Client: A glutamate on one target helix takes hydrogen bonds from both CDR-H1 and CDR-H3 of my antibody Fv. What surrounds it?

The target is a GntR family transcriptional regulator from Limimaricola cinnabarinus: MTELREENFLREAVEVAAVARVAQIRTDAQLARLSRNLKLQGLLVEDGDFQGFFEADLEFHELILGFTGFPKVALVVGQMSFQLRRARMLILPEAGRPAETLDEHGAIMRAIEARDAEAARAAMSRHLRQLIHRIEPLELHHPEYFRPS

The starting Fv is: VH: DVQLQESGPSLVKPSQTLSLTCSVTGDSKKIIIRSWIRKFPGNRLEYMGYVLNPDYTTYNPSLKSRISITRDTSKNQYYLDLNSVTTEDTATYYCANGVGSYWGQGTLVTVSA VL: DIVLTQSPATLSVTPGNSVSLSCRASQSVYRDLHWYQQKSHESPRLLIKFSRYRNSGIPSRFSGSGSGTDFTLSINSVETEDFGMYFCQQVGSRNQTFGGGTKLEIK

Structure prediction before any mutation:
């Protein structure tokens, strides 16, 4: 619980910086890979394949981290994201939240396509804060989902 | 139980803008990728493009200088604008979701003087 | 962009027989290929998604296979309602494309 909030704080600090860098330096090939992943996310949500959507969502973030050109950044954040991954699995199939997540990814993609570092920062920051916002009601009403490991 | 329906003019003059509306009724949350596709005489299908929230779009490169796909979520509608049409734009226009499980009925648009 | 070539252009079959329709991509689209049926004056109907998964409500006589560049739609024991046009669509690139279609007609 506290560990989850600490992971999200660190993740927000790193991924916001990463996406801002990627918006400025990405190649057209890297944009195409991100765009393909985003389209796949949309298709999986429409198809009701929420497990597949979750996997594509994880890949979207991993691609952005990898495209910074800093492989240690991607490795460190990947190692620390398992609690956030678990929490996302708990909330994704409920209340249309995959569609909200996809909307947030769309805003990130538009900023990356436009090479707009400030828009990319804002879009990623807003997106990452939504995980905590979606989790807080679950923690209050379903504390059993948040048992310490 | 999602339904999509195209509406707009059936006849447009060359050089004008073709404007179509896709109305979504029923469980609109199942429509994530909002697409336009057209079918030419002779059964050739062309994917024109799509819009994702908030306004991420991808357009067919052959159309990108002429096409705009927009949406109004408060009305459960999305739109196609195709500028500077010619007789070669005569086609049946469909709106559809991304995976293609929901399609409108299609609307024939004829471009002629 | 990725060109999808469907063959044959026309396929004549006696009901009860089985057929295979081919779709070949100019570059790999992985498994990101859909199959549609379109009858006269109707909208396209999704049959197979992601190369091999039947859409909800599609009879089991329809099946799909393939990955990369070569894809097949198979129809076991063709029924009279199966006649019409069949299209493949690739969704593996930013610019999605359709094949030119195969007409399935009664022999």
């Amino acid at each position: 619980m506290t560990e989850l909030r600490e992971e999200n704080f660190l993740r927000e600090a790193v991924e916001v910086a990463a996406v801002a860098r990627v918006a400025q330096i990405r190649t057209d090939a890297q944009l195409a890979r991100l765009s393909r992943n985003l389209k796949l996310q949309g298709l999986l949500v429409e198809d009701g394949d929420f497990q597949g959507f979750f996997e594509a969502d994880l890949e979207f973030h991993e691609l952005i981290l990898g495209f910074t050109g800093f492989p240690k950044v991607a490795l460190v954040v990947g190692q620390m994201s398992f609690q956030l991954r678990r929490a996302r699995m708990l909330i994704l199939p409920e209340a249309g939240r995959p569609a909200e997540t996809l909307d947030e990814h769309g805003a990130i993609m538009r900023a990356i396509e436009a090479r707009d570092a400030e828009a990319a920062r804002a879009a990623m920051s807003r997106h990452l804060r939504q995980l905590i916002h979606r989790i807080e009601p679950l923690e209050l009403h379903h504390p059993e989902y948040f048992r310490p490991s | 139980d999602v339904q999509l329906q195209e509406s707009g003019p059936s006849l447009v003059k060359p050089s004008q803008t073709l404007s179509l509306t896709c109305s979504v009724t029923g469980d609109s949350k199942k429509i994530i990728i909002r697409s336009w596709i057209r079918k030419f005489p002779g059964n050739r299908l062309e994917y024109m493009g799509y819009v994702l929230n908030p306004d991420y779009t991808t357009y067919n490169p052959s159309l990108k200088s002429r096409i705009s796909i927009t949406r109004d979520t408060s009305k459960n509608q999305y739109y196609l604008d195709l500028n500077s049409v010619t007789t070669e734009d005569t086609a049946t226009y469909y709106c559809a979701n991304g995976v293609g499980s929901y399609w409108g009925q299609g609307t024939l648009v004829t471009v002629s003087a | 962009d990725i060109v999808l070539t469907q063959s044959p252009a026309t396929l004549s079959v006696t009901p009860g027989n089985s057929v295979s329709l081919s779709c070949r991509a100019s570059q790999s689209v992985y498994r990101d290929l859909h199959w549609y049926q379109q009858k006269s004056h109707e909208s396209p109907r999704l049959l197979i998604k992601f190369s091999r998964y039947r859409n909800s409500g599609i009879p089991s006589r329809f099946s799909g296979s393939g990955s990369g560049t070569d894809f097949t739609l198979s129809i076991n024991s063709v029924e009279t309602e199966d006649f019409g046009m069949y299209f493949c669509q690739q969704v593996g690139s930013r610019n999605q494309t359709f094949g030119g279609g195969t007409k399935l007609e009664i022999k």

Consultant: That is target E46, with each chain numbered sequentially rather than by an antibody scheme. Residues marked heavy or light are the binder's; all others are the target's. The site is helical, with one stretch running from A32 to D47 and another from A99 to E113. Both antibody chains meet the first, and mainly CDR-H2 meets the second. All structures and effects on binding here come from computational prediction, not from laboratory measurement.

Client: Taking the start as the baseline, what does light K49→F do?

Consultant: It is predicted to destabilize the complex severely. This framework lysine lies against D47 and forms a salt bridge with it. Phenylalanine cannot pair with that charge, which may be why the design has no reliable binding pose.

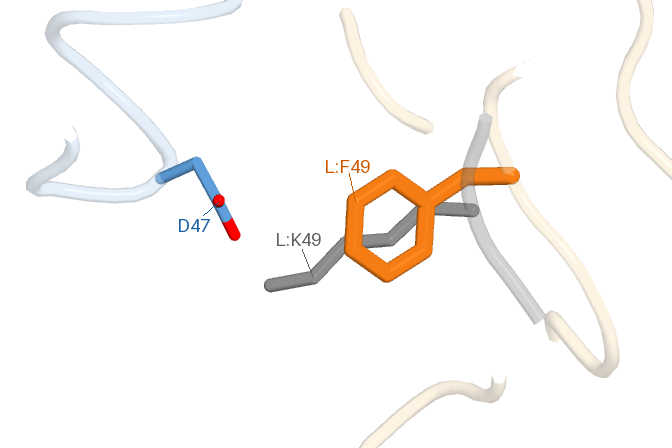
Light K49→F beside target D47, with the old side chain gray, the new one orange and target residues blue. Throughout, dashed lines are the polar contacts of just the one model drawn; only those that persist from model to model count as bonds in the text.

Client: What about heavy Y50→K with light G92→S and Q96→I?

Consultant: Strong destabilization is predicted. In the baseline, heavy Y50 grazes K39, light Q96 rests against it, and light G92 makes a backbone hydrogen bond to R36. A lysine near K39 could be repelled, but the new pose is too uncertain to assign blame.

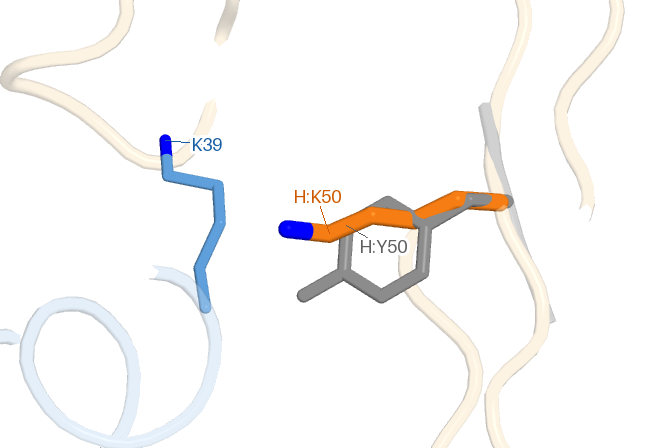
Heavy Y50→K, laid onto the baseline pose near target K39.

Client: And heavy I31→Q and D55→P with light G92→A?

Consultant: Together they are predicted to destabilize the complex. Proline forfeits the salt bridge from heavy D55 to R110, light A92 loses the backbone hydrogen bond to R36, and light Q96 comes off K39. Heavy position 31 only brushes E46 either way, so those losses are likelier causes.

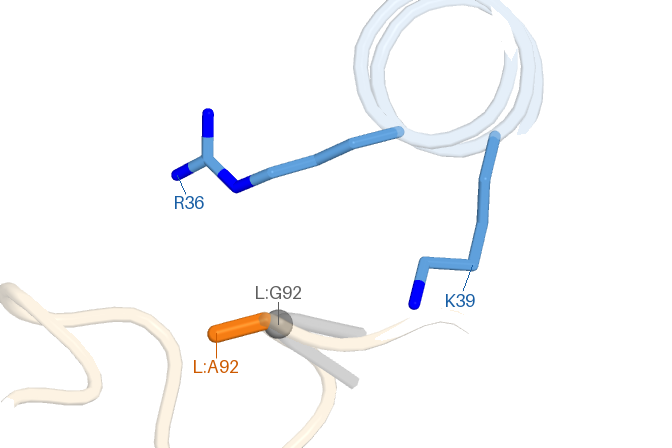
Light G92→A with target R36 and K39.

Client: How do heavy T58→I and V99→P fare with light V91→I?

Consultant: They are predicted to destabilize the complex greatly, leaving no dependable pose. Heavy V99 and light V91 both sit against L43, making backbone hydrogen bonds to E46 and K39 respectively, while heavy T58 hardly reaches S35. Proline has no backbone NH to offer E46, a plausible cause that this design does not isolate.

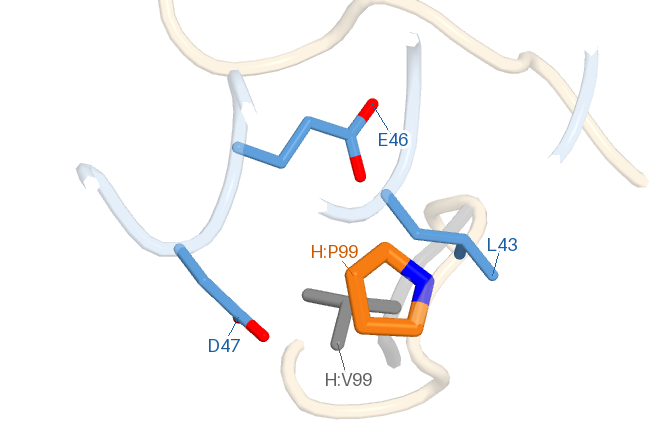
Heavy V99→P with target L43, E46 and D47.

Client: What happens with heavy K30→N, L52→F and P54→S?

Consultant: This design is predicted to stabilize the complex and becomes the baseline. In CDR-H2, heavy F52 keeps leucine's contact with L38 and also reaches L102. Heavy S54 settles against D103 and G106 and makes a backbone hydrogen bond to R110, where proline scarcely met the target. Heavy position 30 stays at the fringe of E46, while heavy I33 and N53 lose packing with K39 and D103 respectively. A larger hydrophobic side chain and a freer backbone probably help, though their shares cannot be separated.

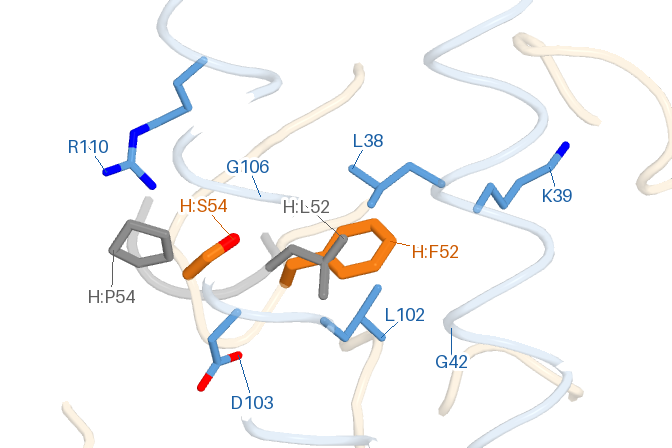
Heavy P54→S and L52→F among target L38, L102, D103, G106 and R110.

Client: And heavy I32→V alone?

Consultant: It is predicted to stabilize the complex further, and is carried forward. This CDR-H1 valine retains the contacts with V45, E46 and L102, including the backbone hydrogen bond to E46, and adds G42. Heavy I33 trades L43 for K39, and heavy V99 now packs against E46. The shorter side chain may let the loop sit closer to the helix.

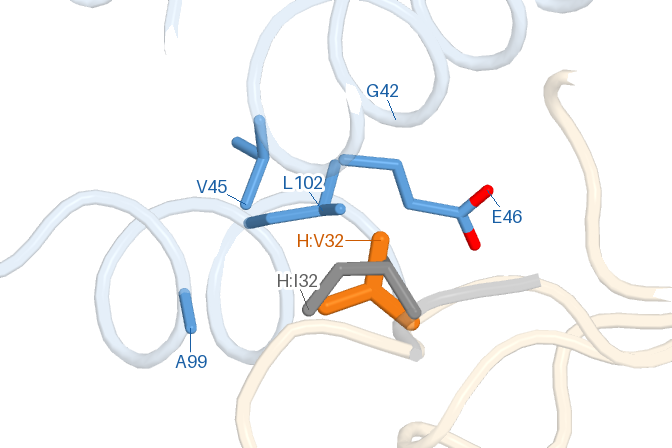
Heavy I32→V among target G42, V45, E46 and L102.

Client: What of light G92→Y with R94→E?

Consultant: The pair is predicted to stabilize the complex, so both CDR-L3 substitutions join the baseline. Where glycine offered R36 only a backbone hydrogen bond, light Y92 lies along R36, hydrogen bonds to it, and makes a backbone hydrogen bond to K39. Light E94 keeps the hydrogen bond to S35 but gives up arginine's packing there and its salt bridge to E113; heavy Y56 gains packing with both. Tyrosine suits an arginine neighbor, and glutamate may suit the nearby positive charges, but neither can take sole credit.

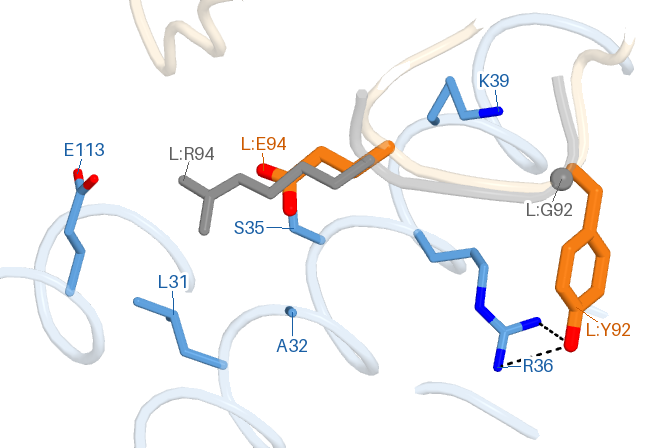
Light R94→E and G92→Y with target S35, R36, K39 and E113.

Client: How about heavy Y50→K, D55→T and G98→N?

Consultant: The prediction is a sharply destabilized complex with no trustworthy pose. In the baseline, heavy Y50 now packs against K39, heavy D55 only skims R110, and heavy G98 makes a backbone hydrogen bond to E46. Repulsion from K39 or crowding beside E46 could be responsible.

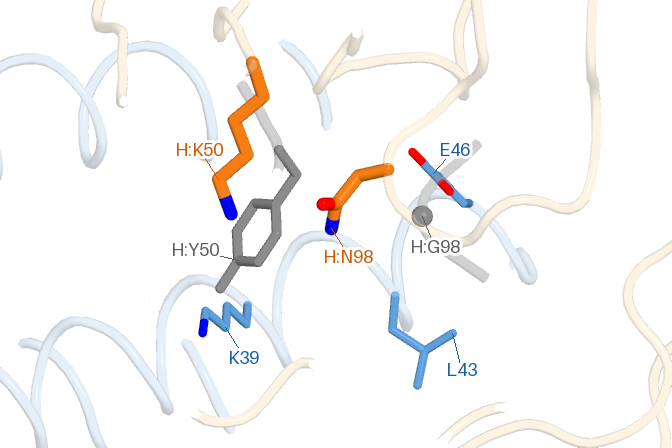
Heavy G98→N and Y50→K with target K39, L43 and E46.

Client: And heavy Y50→K with Y56→Q?

Consultant: These are predicted to destabilize the complex greatly. Heavy Y56 hydrogen bonds to S35 and spreads over L38, M109, R110 and E113, whereas glutamine makes only glancing contact. Heavy K50 and I33 no longer pack against K39, and the pose shifts. Losing either ring could remove important support.

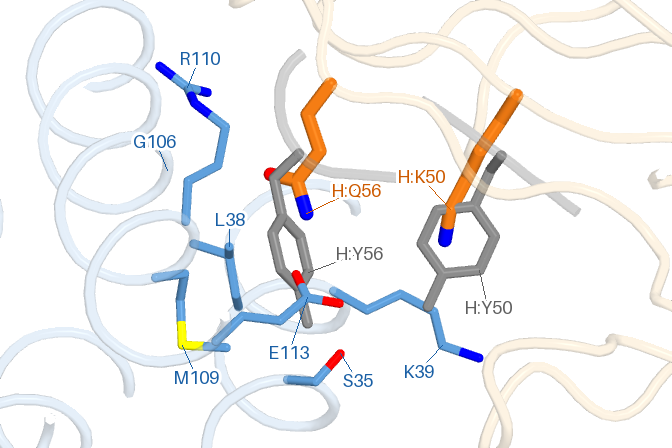
Heavy Y56→Q and Y50→K with target S35, L38, K39, M109 and R110.

Client: What does light S93→D do?

Consultant: It is predicted to leave stability essentially unchanged, and the baseline keeps serine. Both residues make the same backbone hydrogen bond to K39, suggesting that the side chain matters little here.

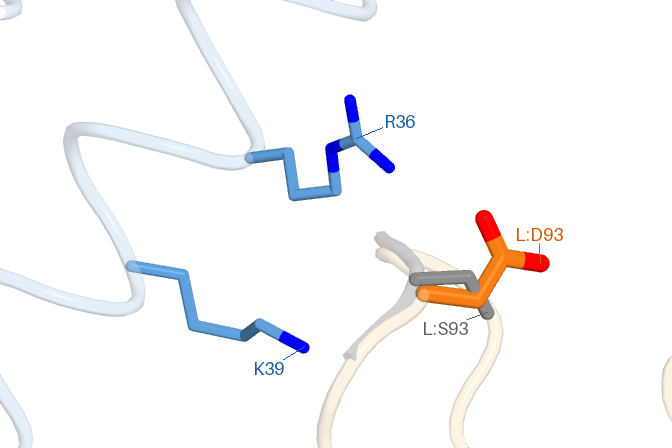
Light S93→D beside target R36 and K39.

Client: And heavy S54→N?

Consultant: That substitution is predicted to destabilize the complex severely. Asparagine keeps serine's contacts, reaches A107, and adds hydrogen bonds to R110 and the D103 backbone. Elsewhere, some packing is gained, but heavy V32 loses V45, and heavy F52 and light Q96 lose K39. The contacts do not readily explain so large a penalty; extra bulk may disturb the wider fit.

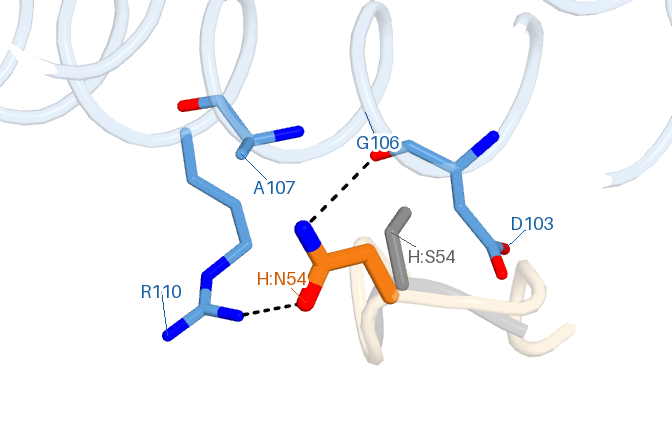
Heavy S54→N with target D103, G106, A107 and R110.

Client: What about heavy F52→N?

Consultant: Destabilization is predicted. The phenylalanine ring spans L38, K39 and L102, while asparagine just brushes L38. Packing elsewhere shows both gains and losses. As a lone substitution, this supports the inference that the leucine patch prefers a large hydrophobic partner.

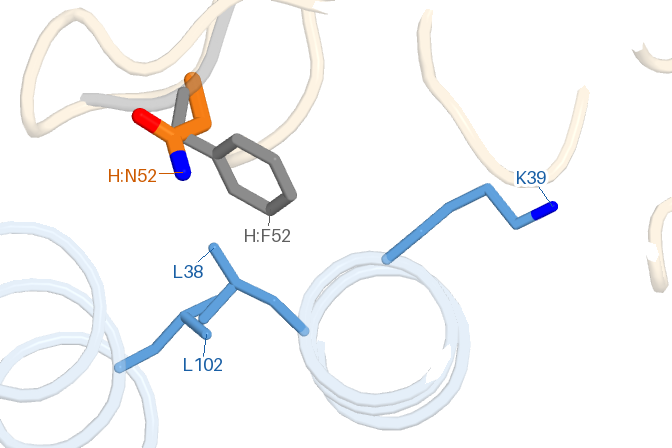
Heavy F52→N with target L38, K39 and L102.

Client: How does heavy Y56→K fare with light Y92→S?

Consultant: This design is predicted to destabilize the complex strongly. Heavy K56 still meets M109 and R110 and gains a salt bridge to E113, but abandons S35 and L38. Light S92 hardly contacts R36 or K39, and light E94 loses its hydrogen bond to S35. The new charge pair apparently cannot replace what the tyrosines provide.

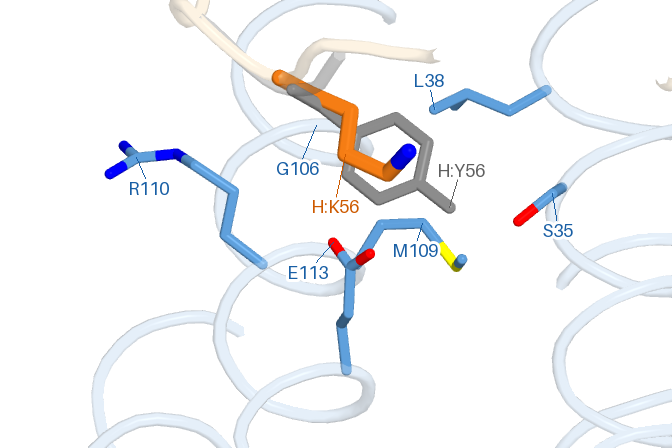
Heavy Y56→K with target S35, L38, M109, R110 and E113.

Client: And heavy S54→R and N97→G with light S93→G?

Consultant: A large destabilization is predicted. Unlike serine, heavy R54 forms a salt bridge with D103, but it also brings positive charge close to R110. Heavy G97 loses asparagine's hydrogen bond and packing with E46, and heavy Y56 loses its hydrogen bond to S35. Light G93 preserves the backbone bond to K39, so the heavy substitutions seem the likelier causes.

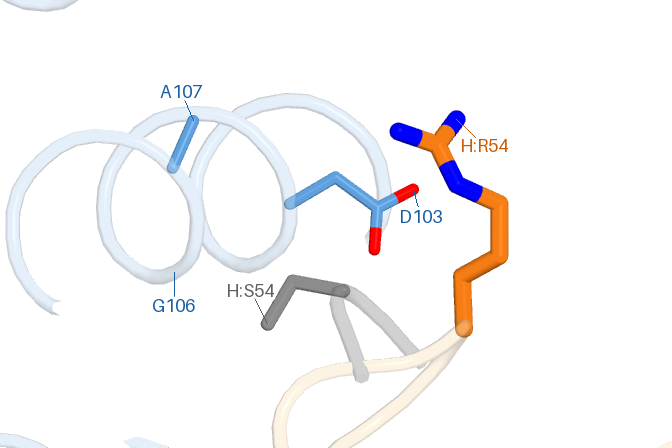
Heavy S54→R with target D103, G106 and A107.

Client: What comes of heavy F52→Q, S54→T and G98→E?

Consultant: They are predicted to destabilize the complex greatly, and the Fv cannot be placed with confidence. Glutamine removes the ring between L38 and L102, threonine adds a branch near G106, and glutamate puts negative charge where the glycine backbone bonds to E46. Any of these might contribute.

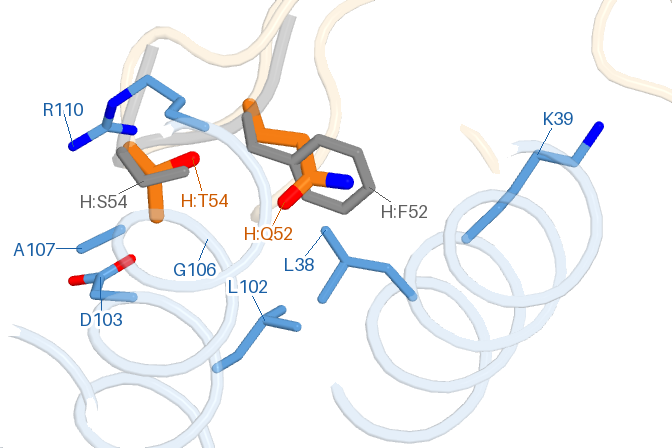
Heavy S54→T and F52→Q with target L38, L102, D103, G106 and R110.

Client: How about heavy I33→F with light Y92→R?

Consultant: The complex is predicted to be far less stable. Heavy F33 keeps isoleucine's contacts with K39, G42 and E46 and adds L43, though heavy Y50 and F52 come off K39. Light R92 replaces tyrosine's packing and hydrogen bonds with a like charge beside R36. Repulsion is plausible, as is crowding by the new ring.

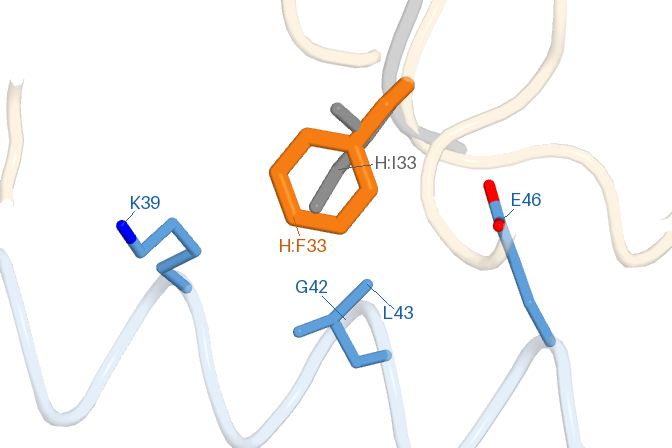
Heavy I33→F with target K39, G42, L43 and E46.

Client: And heavy Y50→H and Y56→S with light Y92→A?

Consultant: These substitutions are predicted to destabilize the complex severely. Heavy H50 still rests against K39, but heavy S56 loses the S35 hydrogen bond and tyrosine's broad packing, and light A92 scarcely reaches R36. The small side chains probably leave too much of the site uncovered.

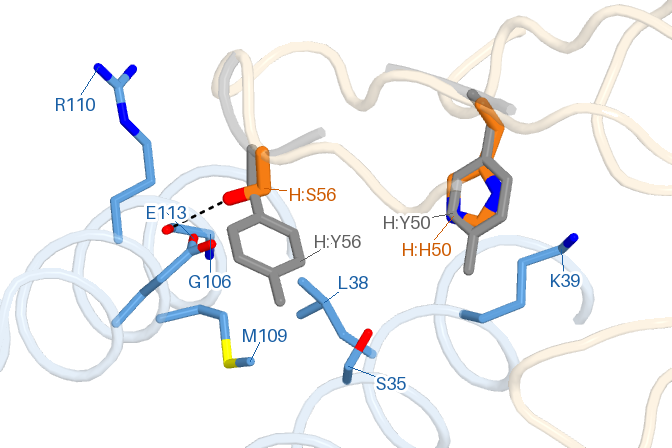
Heavy Y56→S and Y50→H with target S35, L38, K39, M109 and R110.

Client: Which design is best overall?

Consultant: The baseline carrying heavy K30→N, I32→V, L52→F and P54→S with light G92→Y and R94→E. Relative to the start, it is predicted to stabilize the complex greatly, and its interface is modelled with confidence.

Its sequence is: VH: DVQLQESGPSLVKPSQTLSLTCSVTGDSKNIVIRSWIRKFPGNRLEYMGYVFNSDYTTYNPSLKSRISITRDTSKNQYYLDLNSVTTEDTATYYCANGVGSYWGQGTLVTVSA VL: DIVLTQSPATLSVTPGNSVSLSCRASQSVYRDLHWYQQKSHESPRLLIKFSRYRNSGIPSRFSGSGSGTDFTLSINSVETEDFGMYFCQQVYSENQTFGGGTKLEIK

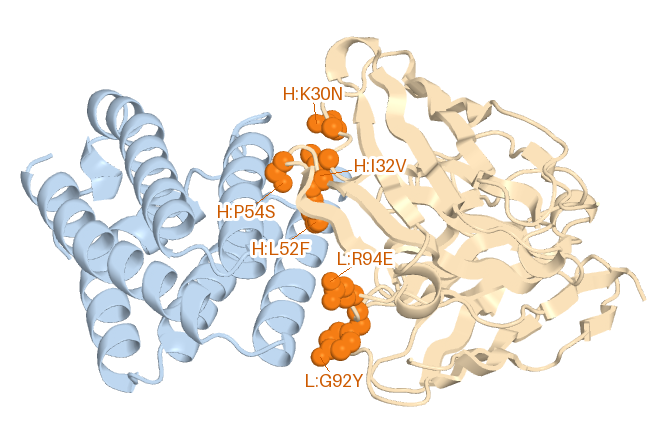
The whole final complex, with the target pale blue, the binder pale orange and side chains that differ from the start as orange spheres.

Client: So what does this target want from a binder?

Consultant: The predictions favor aromatic side chains across the helices: phenylalanine at heavy 52 between L38 and L102, and tyrosines at heavy 56 between S35 and R110, heavy 50 against K39, and light 92 along R36. Facing the target's glycines, they favor compact residues, with valine at heavy 32 by G42 and serine at heavy 54 by G106. Even asparagine is disfavored at heavy 54, despite its added hydrogen bonds.

They also favor keeping E46 held by heavy N97 and the backbones of heavy V32, I33, G98 and V99, with light K49 paired to D47 and hydrophobic light F50 and V91 over L43. Light position 93 accepts serine or aspartate.

Avoid removing the charge at light 49 or making heavy 52 small and polar. Designs with combined substitutions also argue, less directly, against shrinking the tyrosines, placing positive charge beside R36, K39 or R110, and putting a side chain at heavy 98 or proline at heavy 99.